# Fitting a helical minibinder to a MarR family regulator

How does a small protein cover a surface that is oily in one place and charged right beside it? Nonpolar side chains gain from being buried, while charged ones pay for leaving water unless they find a partner. That was the problem posed by this site on a MarR family transcriptional regulator from Kyrpidia.

The target sequence: MKQMEPDPAGLERFFEHLQAVNRYVRGGWFGEPRRQPTRVQWIILRKLQRTGGCSVGELAQRVDVGPSAMSQMLDRLERVGWLSREPDPRDARGRTVRLTPRGEEVVRAVEQEWIRRLAKPFARLESDEQKQLLALMDKLAQFVREEGR

The starting minibinder, 85 residues long: PGSFSWETFQALYEIGADVDDIIENPRATEADYAAFGRRLLRRLRRLRRRFRRRTGGNPEAMEIFRRIARLLRREFLEGFRERFL

The predicted pose of the binder on its target:
């Protein structure tokens, strides 16, 4: 096994820069609050989009909240029509949470806004720098996916 | 025991996102910041204990955790200072 331990200071810098980019991309979020999910709501919607649906318990674990708080969050999201709760076909006492078509639309709109915002600072990189960054991010993303299980 | 993991990085990243949310919230009061600050310290303490168990206290893994946790605390305190002090 030929793994090198990463430099702690380097990982700290990477973490800090990742935060800064995310902070910038999300900065337009509060301009139209009635049309945008909160960060916690976004985490819920994105997990549902990626999985196609999951249990209330899985969502509660993902956002690190208790059952009462999760129920209240889901009530709000169901009321605005972004998700629905259905009886779990594998467990009659459980509920499966899924995005509605409107919820799918919300996820797409948020992602498009993030891309639009990122485009300006990304374009300030030189062409070769853009290509190098994307290549390194492709590799890192592949390694991260391999770590996932 | 293991090395620094993506799971731990993600947990710290989520805490960082919560710090960003309160700093960027124009409606957050000084009392909100104080309560958040106490919760932040508890969350980091809990996460550190869990991470220490998983890594067997591996010094390099704990150093990475310590640096990022310090960064998160500093960012919160700087945000509080800029807004209320």
């Amino acid at each position: 096994m030929k793994q090198m331990e990463p430099d702690p200071a380097g990982l700290e810098r990477f973490f800090e820069h990742l935060q800064a980019v995310n902070r910038y991309v999300r900065g337009g979020w509060f301009g139209e609050p009635r049309r945008q999910p909160t960060r916690v709501q976004w985490i819920i919607l994105r997990k549902l989009q990626r999985t196609g649906g999951c249990s209330v318990g899985e969502l509660a674990q993902r956002v690190d909240v208790g059952p009462s708080a999760m129920s209240q969050m889901l009530d709000r999201l169901e009321r605005v029509g972004w998700l629905s709760r259905e009886p779990d076909p594998r467990d009659a006492r459980g509920r499966t949470v899924r995005l509605t078509p409107r919820g799918e639309e919300v996820v797409r709109a948020v992602e498009q806004e993030w891309i639009r915002r990122l485009a300006k600072p990304f374009a300030r990189l030189e062409s070769d720098e853009q290509k190098q960054l994307l290549a390194l991010m492709d590799k890192l993303a592949q390694f991260v996916r391999e770590e996932g299980r | 025991p293991g090395s620094f993991s993506w799971e731990t990085f993600q947990a710290l990243y989520e805490i960082g996102a919560d710090v960003d949310d309160i700093i960027e919230n124009p409606r957050a009061t000084e009392a909100d910041y104080a309560a958040f600050g106490r919760r932040l310290l508890r969350r980091l303490r809990r996460l550190r204990r869990r991470f220490r168990r998983r890594t067997g206290g591996n010094p390099e893994a704990m150093e990475i955790f310590r640096r990022i946790a310090r960064l998160l605390r500093r960012e919160f305190l700087e945000g509080f200072r800029e807004r209320f002090l």

Every structure and every shift in binding described here came from computation, and none was measured. Each variant was made from the running best and compared with it.

## The binder's first and third helices

The first variant combined Leu12Lys in the binder's first helix with Glu75Gln in its third, and it ranked far lower. Leu12 had rested against the target's Phe15, while Glu75 had sat near a like charge, the target's Glu16. The variant could not be placed reliably on the target. Putting a charged lysine against a phenyl ring in a nonpolar patch was a plausible cost, but the two changes were not separated.

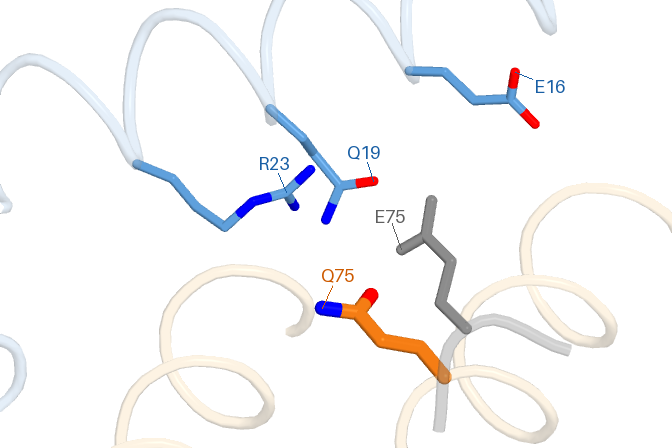
Glu75Gln near the target's Glu16, Gln19 and Arg23, with the old side chain in gray, the new one in orange and target residues in blue. In every panel, a dashed line is a polar contact in that particular model; the text counts only contacts that most of the models share.

Trp6Tyr, in the first helix, was predicted to be harmful. The tryptophan had leaned on the target's Val144, and with tyrosine no dependable arrangement of the complex emerged. Both residues are aromatic, so the larger surface of the indole may have been what mattered.

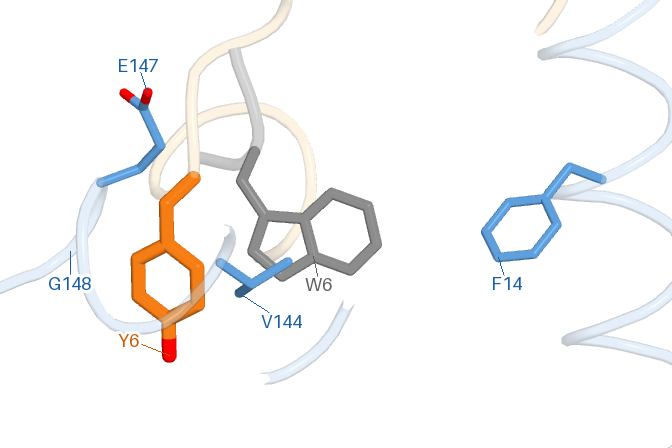
Trp6Tyr beside the target's Phe14, Val144 and Glu147.

With Tyr13Leu and Leu71Glu together, predicted affinity was far lower. Tyr13 had lain across the target's Leu18, Gln19 and Asn22, hydrogen bonding to the last, and Leu71 in the third helix had touched the target's Phe15 and Glu16. The new complex was too uncertain to read. Losing the ring could have hurt, as could placing an acid beside Glu16. The starting design remained the running best.

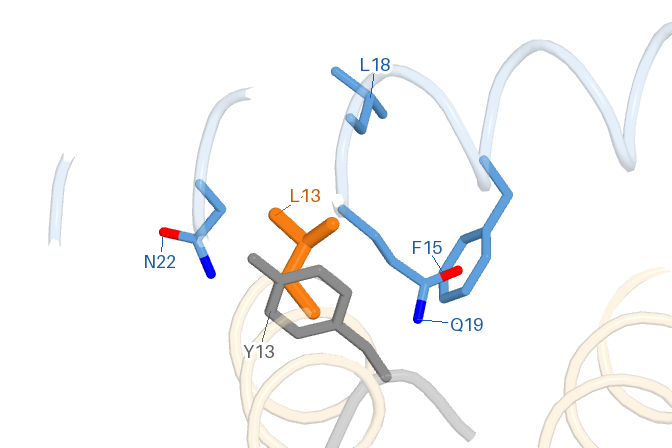
Tyr13Leu among the target's Phe15, Leu18, Gln19 and Asn22.

Glu60Val, in the third helix, ranked higher and became the running best. The glutamate had been close to the target's Glu5, whereas valine only grazed that residue and the nearby Pro6 and Pro8. With so little new contact, the gain probably came from removing repulsion between two negative charges.

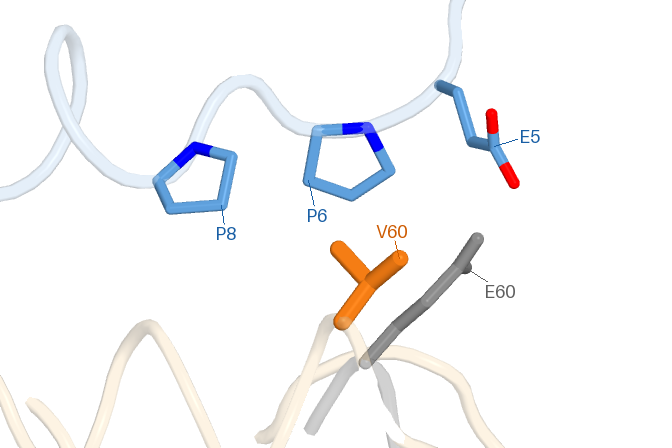
Glu60Val next to the target's Glu5, Pro6 and Pro8.

## The charged side chains

Glu14Asp left predicted affinity about level and was not kept. In the running best, this first-helix glutamate formed a salt bridge with the target's Arg39. Aspartate, one carbon shorter, paired with the target's Arg62 instead, apparently an even trade.

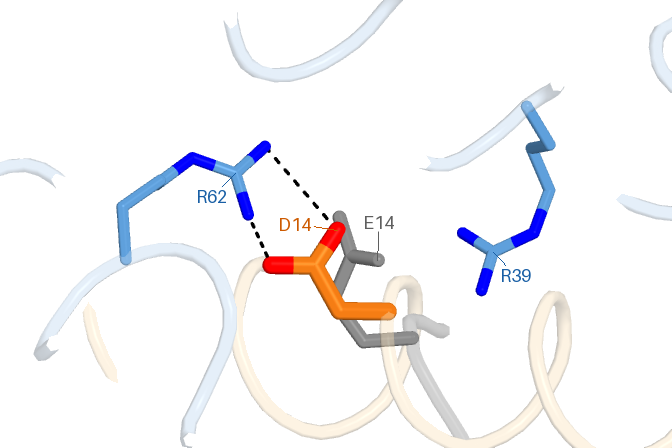
Glu14Asp with the target's Arg39 and Arg62.

Arg67Glu, a charge reversal in the third helix, was predicted to be very harmful. Arginine had done two jobs, lying against the target's Pro8 and Ala9 and forming a salt bridge with its Glu12. With glutamate, the binder had no trustworthy position on the target. The likely reason was that attraction to Glu12 had turned into repulsion, with less side chain left for packing.

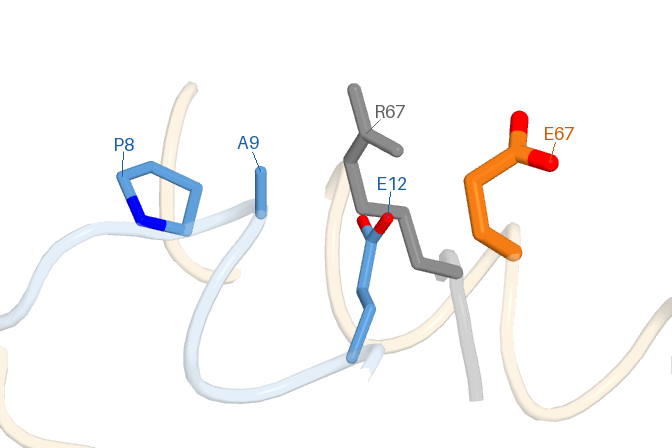
Arg67Glu beside the target's Pro8, Ala9 and Glu12.

Back in the first helix, Asp18Tyr ranked about the same and was set aside. The salt bridge from Asp18 to the target's Arg39 disappeared, and tyrosine found no lasting partner. Elsewhere, the binder's Ser3, Phe4 and Tyr13 picked up contacts with the target's Glu5, Leu11 and Phe15, respectively, which may have offset the loss.

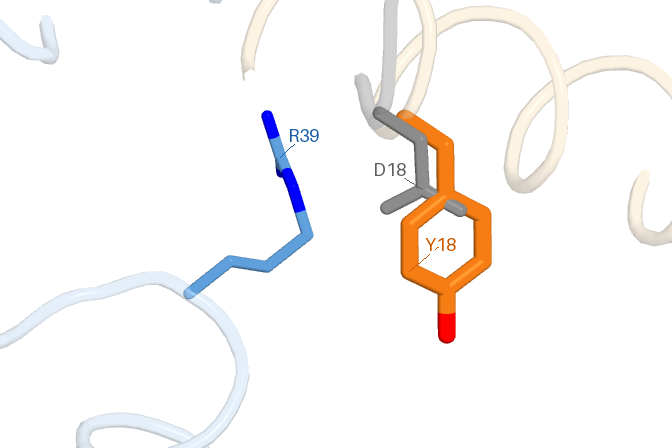
Asp18Tyr and the target's Arg39.

Glu24Asp, farther along that helix, was predicted to be harmless but brought no gain. Glutamate had touched the target's Phe30, and the shorter aspartate made no consistent contact. The same new contacts appeared at the binder's Ser3 and Phe4. Reaching Phe30 seemed dispensable, and the running best still carried only Glu60Val.

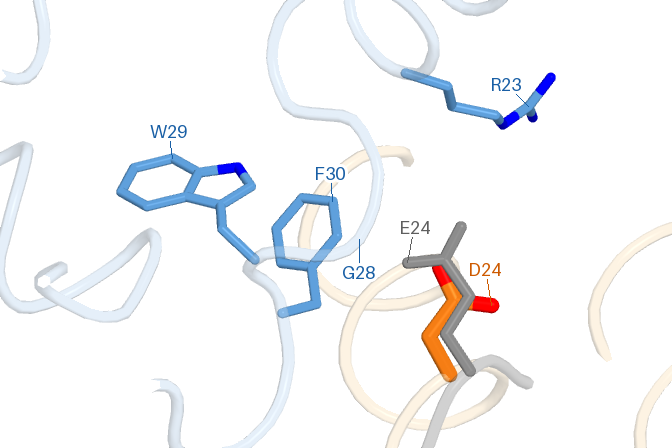
Glu24Asp near the target's Arg23, Trp29 and Phe30.

## Around the target's Phe15, Gln19 and Arg23

The pair Leu12Ile and Val60Ile ranked lower and was dropped. Ile60 made fuller contact with the target's Glu5, Pro6 and Pro8 than valine had, and the binder's Tyr13 reached the target's Phe15. Ile12, however, only skimmed the Phe15 ring that leucine had packed against. Isoleucine branches closer to the backbone and may have fitted poorly there, although either change could have been responsible.

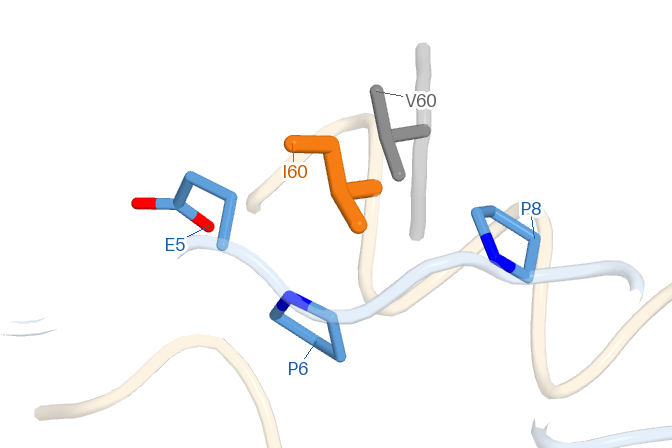
Val60Ile alongside the target's Glu5, Pro6 and Pro8.

When Glu14Asp and Glu75Gln were combined, predicted affinity was higher, and both joined the running best. Position 14 gave up its salt bridge and kept only glancing contact with the target's Arg39 and Arg62. At position 75, glutamate had merely brushed the target's Gln19 and Arg23, but glutamine hydrogen bonded to both. The binder's Tyr13 also gained packing against the target's Phe15 and a hydrogen bond to the backbone of its Leu18.

Because Glu14Asp alone had been neutral on the same running best, the gain probably came from Gln75, alone or in concert with Asp14. An amide can both donate and accept hydrogen bonds, and it brings no negative charge near the target's Glu16. This also made Leu12Lys the likelier culprit in the first variant.

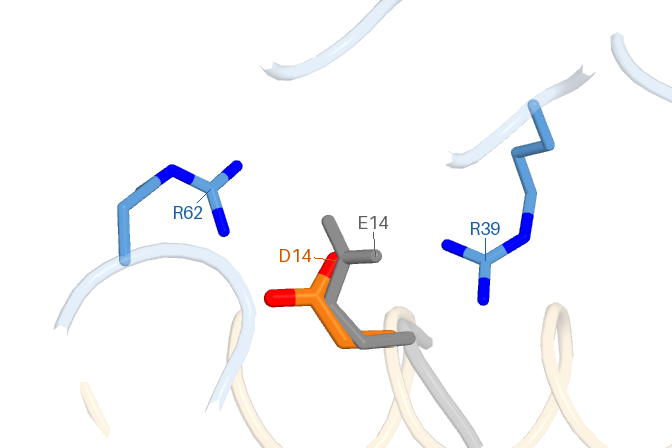
Glu14Asp shown with Arg39 and Arg62 of the target.

Glu24Thr made no real difference to the ranking and was not retained. A faint contact with the target's Phe30 vanished, as did the hydrogen bond from the binder's Tyr13 to the target backbone. Two different replacements now suggested that position 24 contributed little.

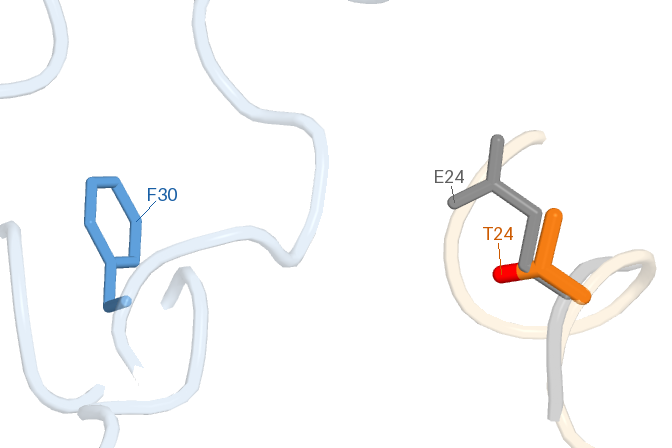
Glu24Thr and the target's Phe30.

Tyr13Phe was predicted to be harmless, without displacing the running best. Phenylalanine kept the ring's contacts with the target's Phe15, Leu18, Gln19 and Asn22, but had no hydroxyl to offer the Leu18 backbone. Meanwhile, the binder's Asp21 touched the target's Phe30, and the binder's Arg46 paired with the target's Asp64. The ring's packing appeared to matter more than the hydrogen bond.

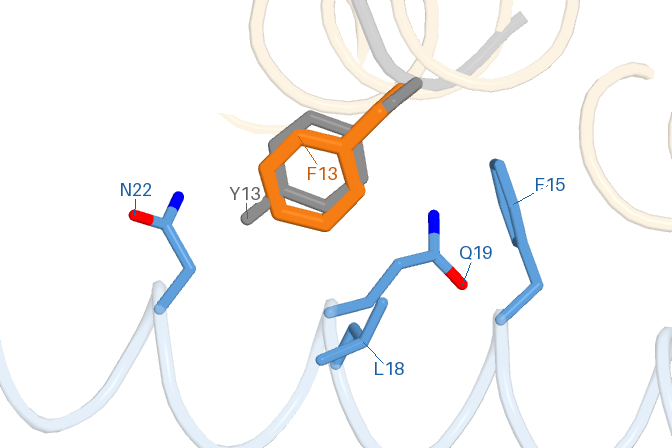
Tyr13Phe among the target's Phe15, Leu18, Gln19 and Asn22.

Leu12Tyr with Gln75Met lowered predicted affinity, so neither was kept. Tyrosine still lay against the target's Phe15, but methionine lost glutamine's hydrogen bonds to the target's Gln19 and Arg23, scarcely reaching the latter. The binder's Tyr13 lost its bond to the target backbone, while its Asp21 gained a salt bridge to the target's Arg26. Losing the amide was a reasonable explanation, though the extra bulk at position 12 could not be ruled out.

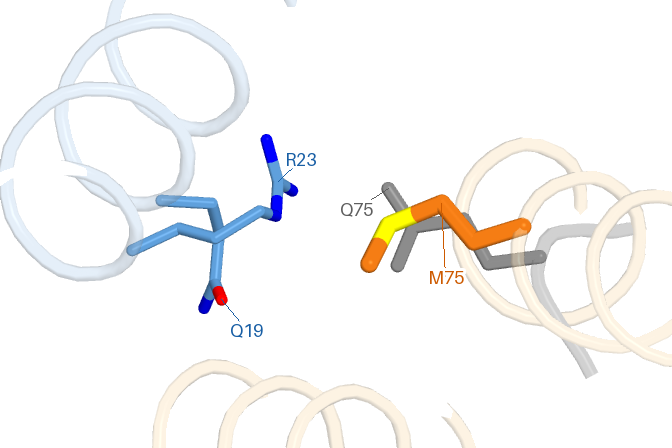
Gln75Met facing the target's Gln19 and Arg23.

## The first helix and the surface around the target's Arg39

Asp18Gln ranked level with the running best and went no further. The salt bridge to the target's Arg39 gave way to a light touch on its Val63. The binder's Glu24 took up a salt bridge with Arg39, perhaps compensating, and the binder's Ile64 gained contact with the target's Pro6.

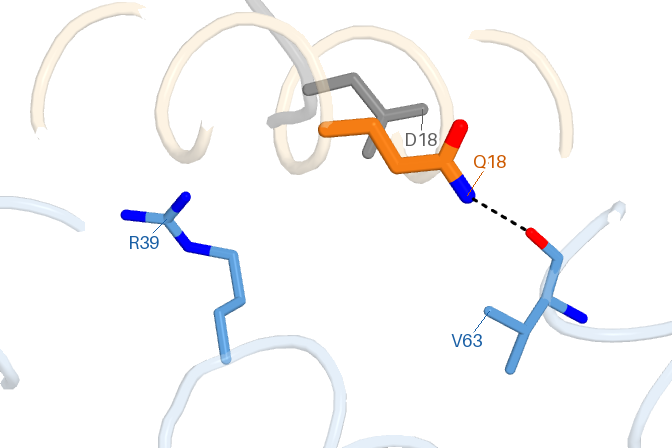
Asp18Gln with the target's Arg39 and Val63.

For Tyr13Phe plus Val19Ile, predicted affinity was essentially unchanged, and the running best stood. Phenylalanine again preserved the ring's packing without the hydrogen bond, and neither valine nor isoleucine at position 19 engaged the target consistently. New contacts elsewhere, including a salt bridge from the binder's Arg43 to the target's Asp64, brought no net benefit.

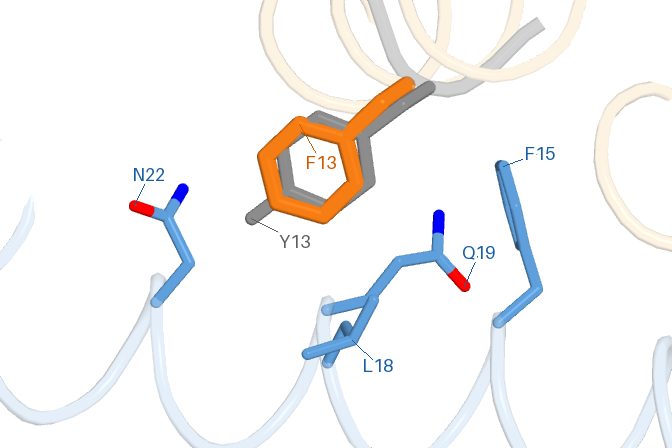
Tyr13Phe shown with Phe15, Leu18, Gln19 and Asn22 of the target.

Asp18Tyr, tried on the current sequence, ranked far higher and became the running best. In place of aspartate's salt bridge to the target's Arg39, tyrosine packed against the target's Val40 and Ile43 and hydrogen bonded to the backbone of its Val63. Such a spot suits a nonpolar ring with a polar tip. The binder's Asp20 now paired with Arg39 and its Asp14 touched Ile43, while its Tyr13 lost contact with the target's Asn22.

The same change had been neutral earlier, when tyrosine found no partner. The two parent sequences differed only by Glu14Asp and Glu75Gln. Position 14 lies about one helical turn from 18, so the shorter aspartate may have made room for the ring, or Gln75 may have shifted how the binder sat. No variant distinguished these possibilities.

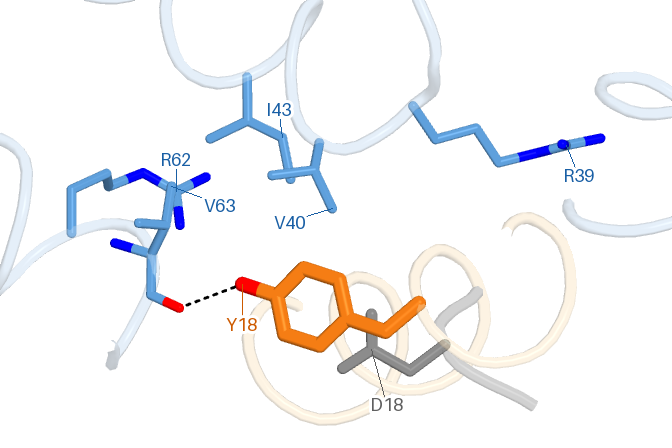
Asp18Tyr among the target's Arg39, Val40, Ile43, Arg62 and Val63.

Asp20Asn, also in the first helix, was predicted to be severely harmful and was discarded. Aspartate had formed salt bridges with both Arg23 and Arg39 of the target, whereas asparagine kept only a hydrogen bond to Arg23. The binder's Asp21 also lost its hydrogen bonds to the target backbone at Arg39 and Val40, and the binder's Asp14 left Ile43. Since aspartate and asparagine are nearly the same size, the missing charge was the likely cause.

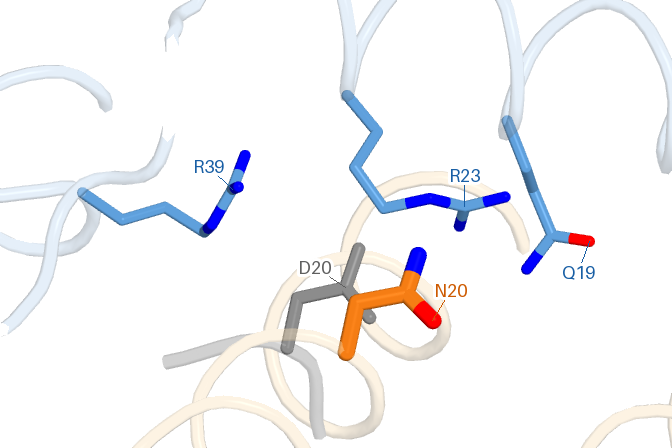
Asp20Asn near the target's Gln19, Arg23 and Arg39.

## The whole interface

The best design overall carried Glu14Asp, Asp18Tyr, Glu60Val and Glu75Gln. It ranked far higher than the starting design, and its interface was predicted with confidence.

Its sequence: PGSFSWETFQALYDIGAYVDDIIENPRATEADYAAFGRRLLRRLRRLRRRFRRRTGGNPVAMEIFRRIARLLRRQFLEGFRERFL

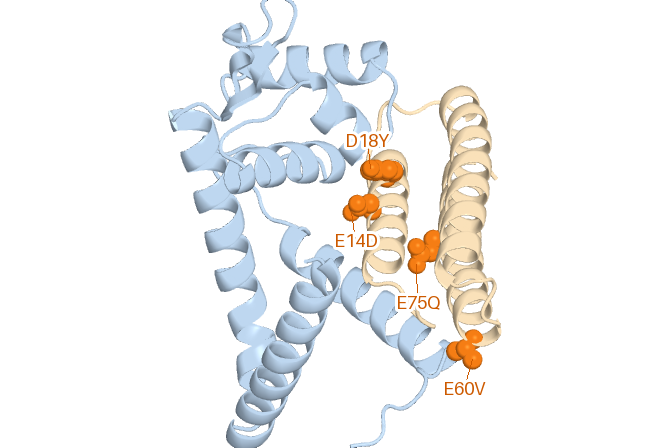
The final complex, with the target in pale blue, the binder in pale orange and the side chains that differ from the start as orange spheres.

What did this target want from a binder? The predictions favored a nonpolar center, with the binder's Phe9, Leu12, Tyr13, Ile68, Leu71 and Leu72 gathered around the target's Phe15. They preferred tryptophan to tyrosine at binder position 6 and accepted either tyrosine or phenylalanine at 13. Every variant that replaced Leu12 or Leu71 ranked lower, though each carried a second change.

Around that center, they favored an acid at binder position 20 between the target's Arg23 and Arg39, and arginine at 67 opposite the target's Glu12. Uncharged residues did well near the target's other glutamates: valine at 60 and, alongside Asp14, a hydrogen-bonding glutamine at 75. With Asp14 and Gln75 present, tyrosine at 18 was strongly favored against the target's Val40 and Ile43, while binder positions 19 and 24 tolerated the changes tried. The predictions argued against putting charges into the nonpolar center, setting acids opposite the target's glutamates, and neutralizing the binder's Asp20.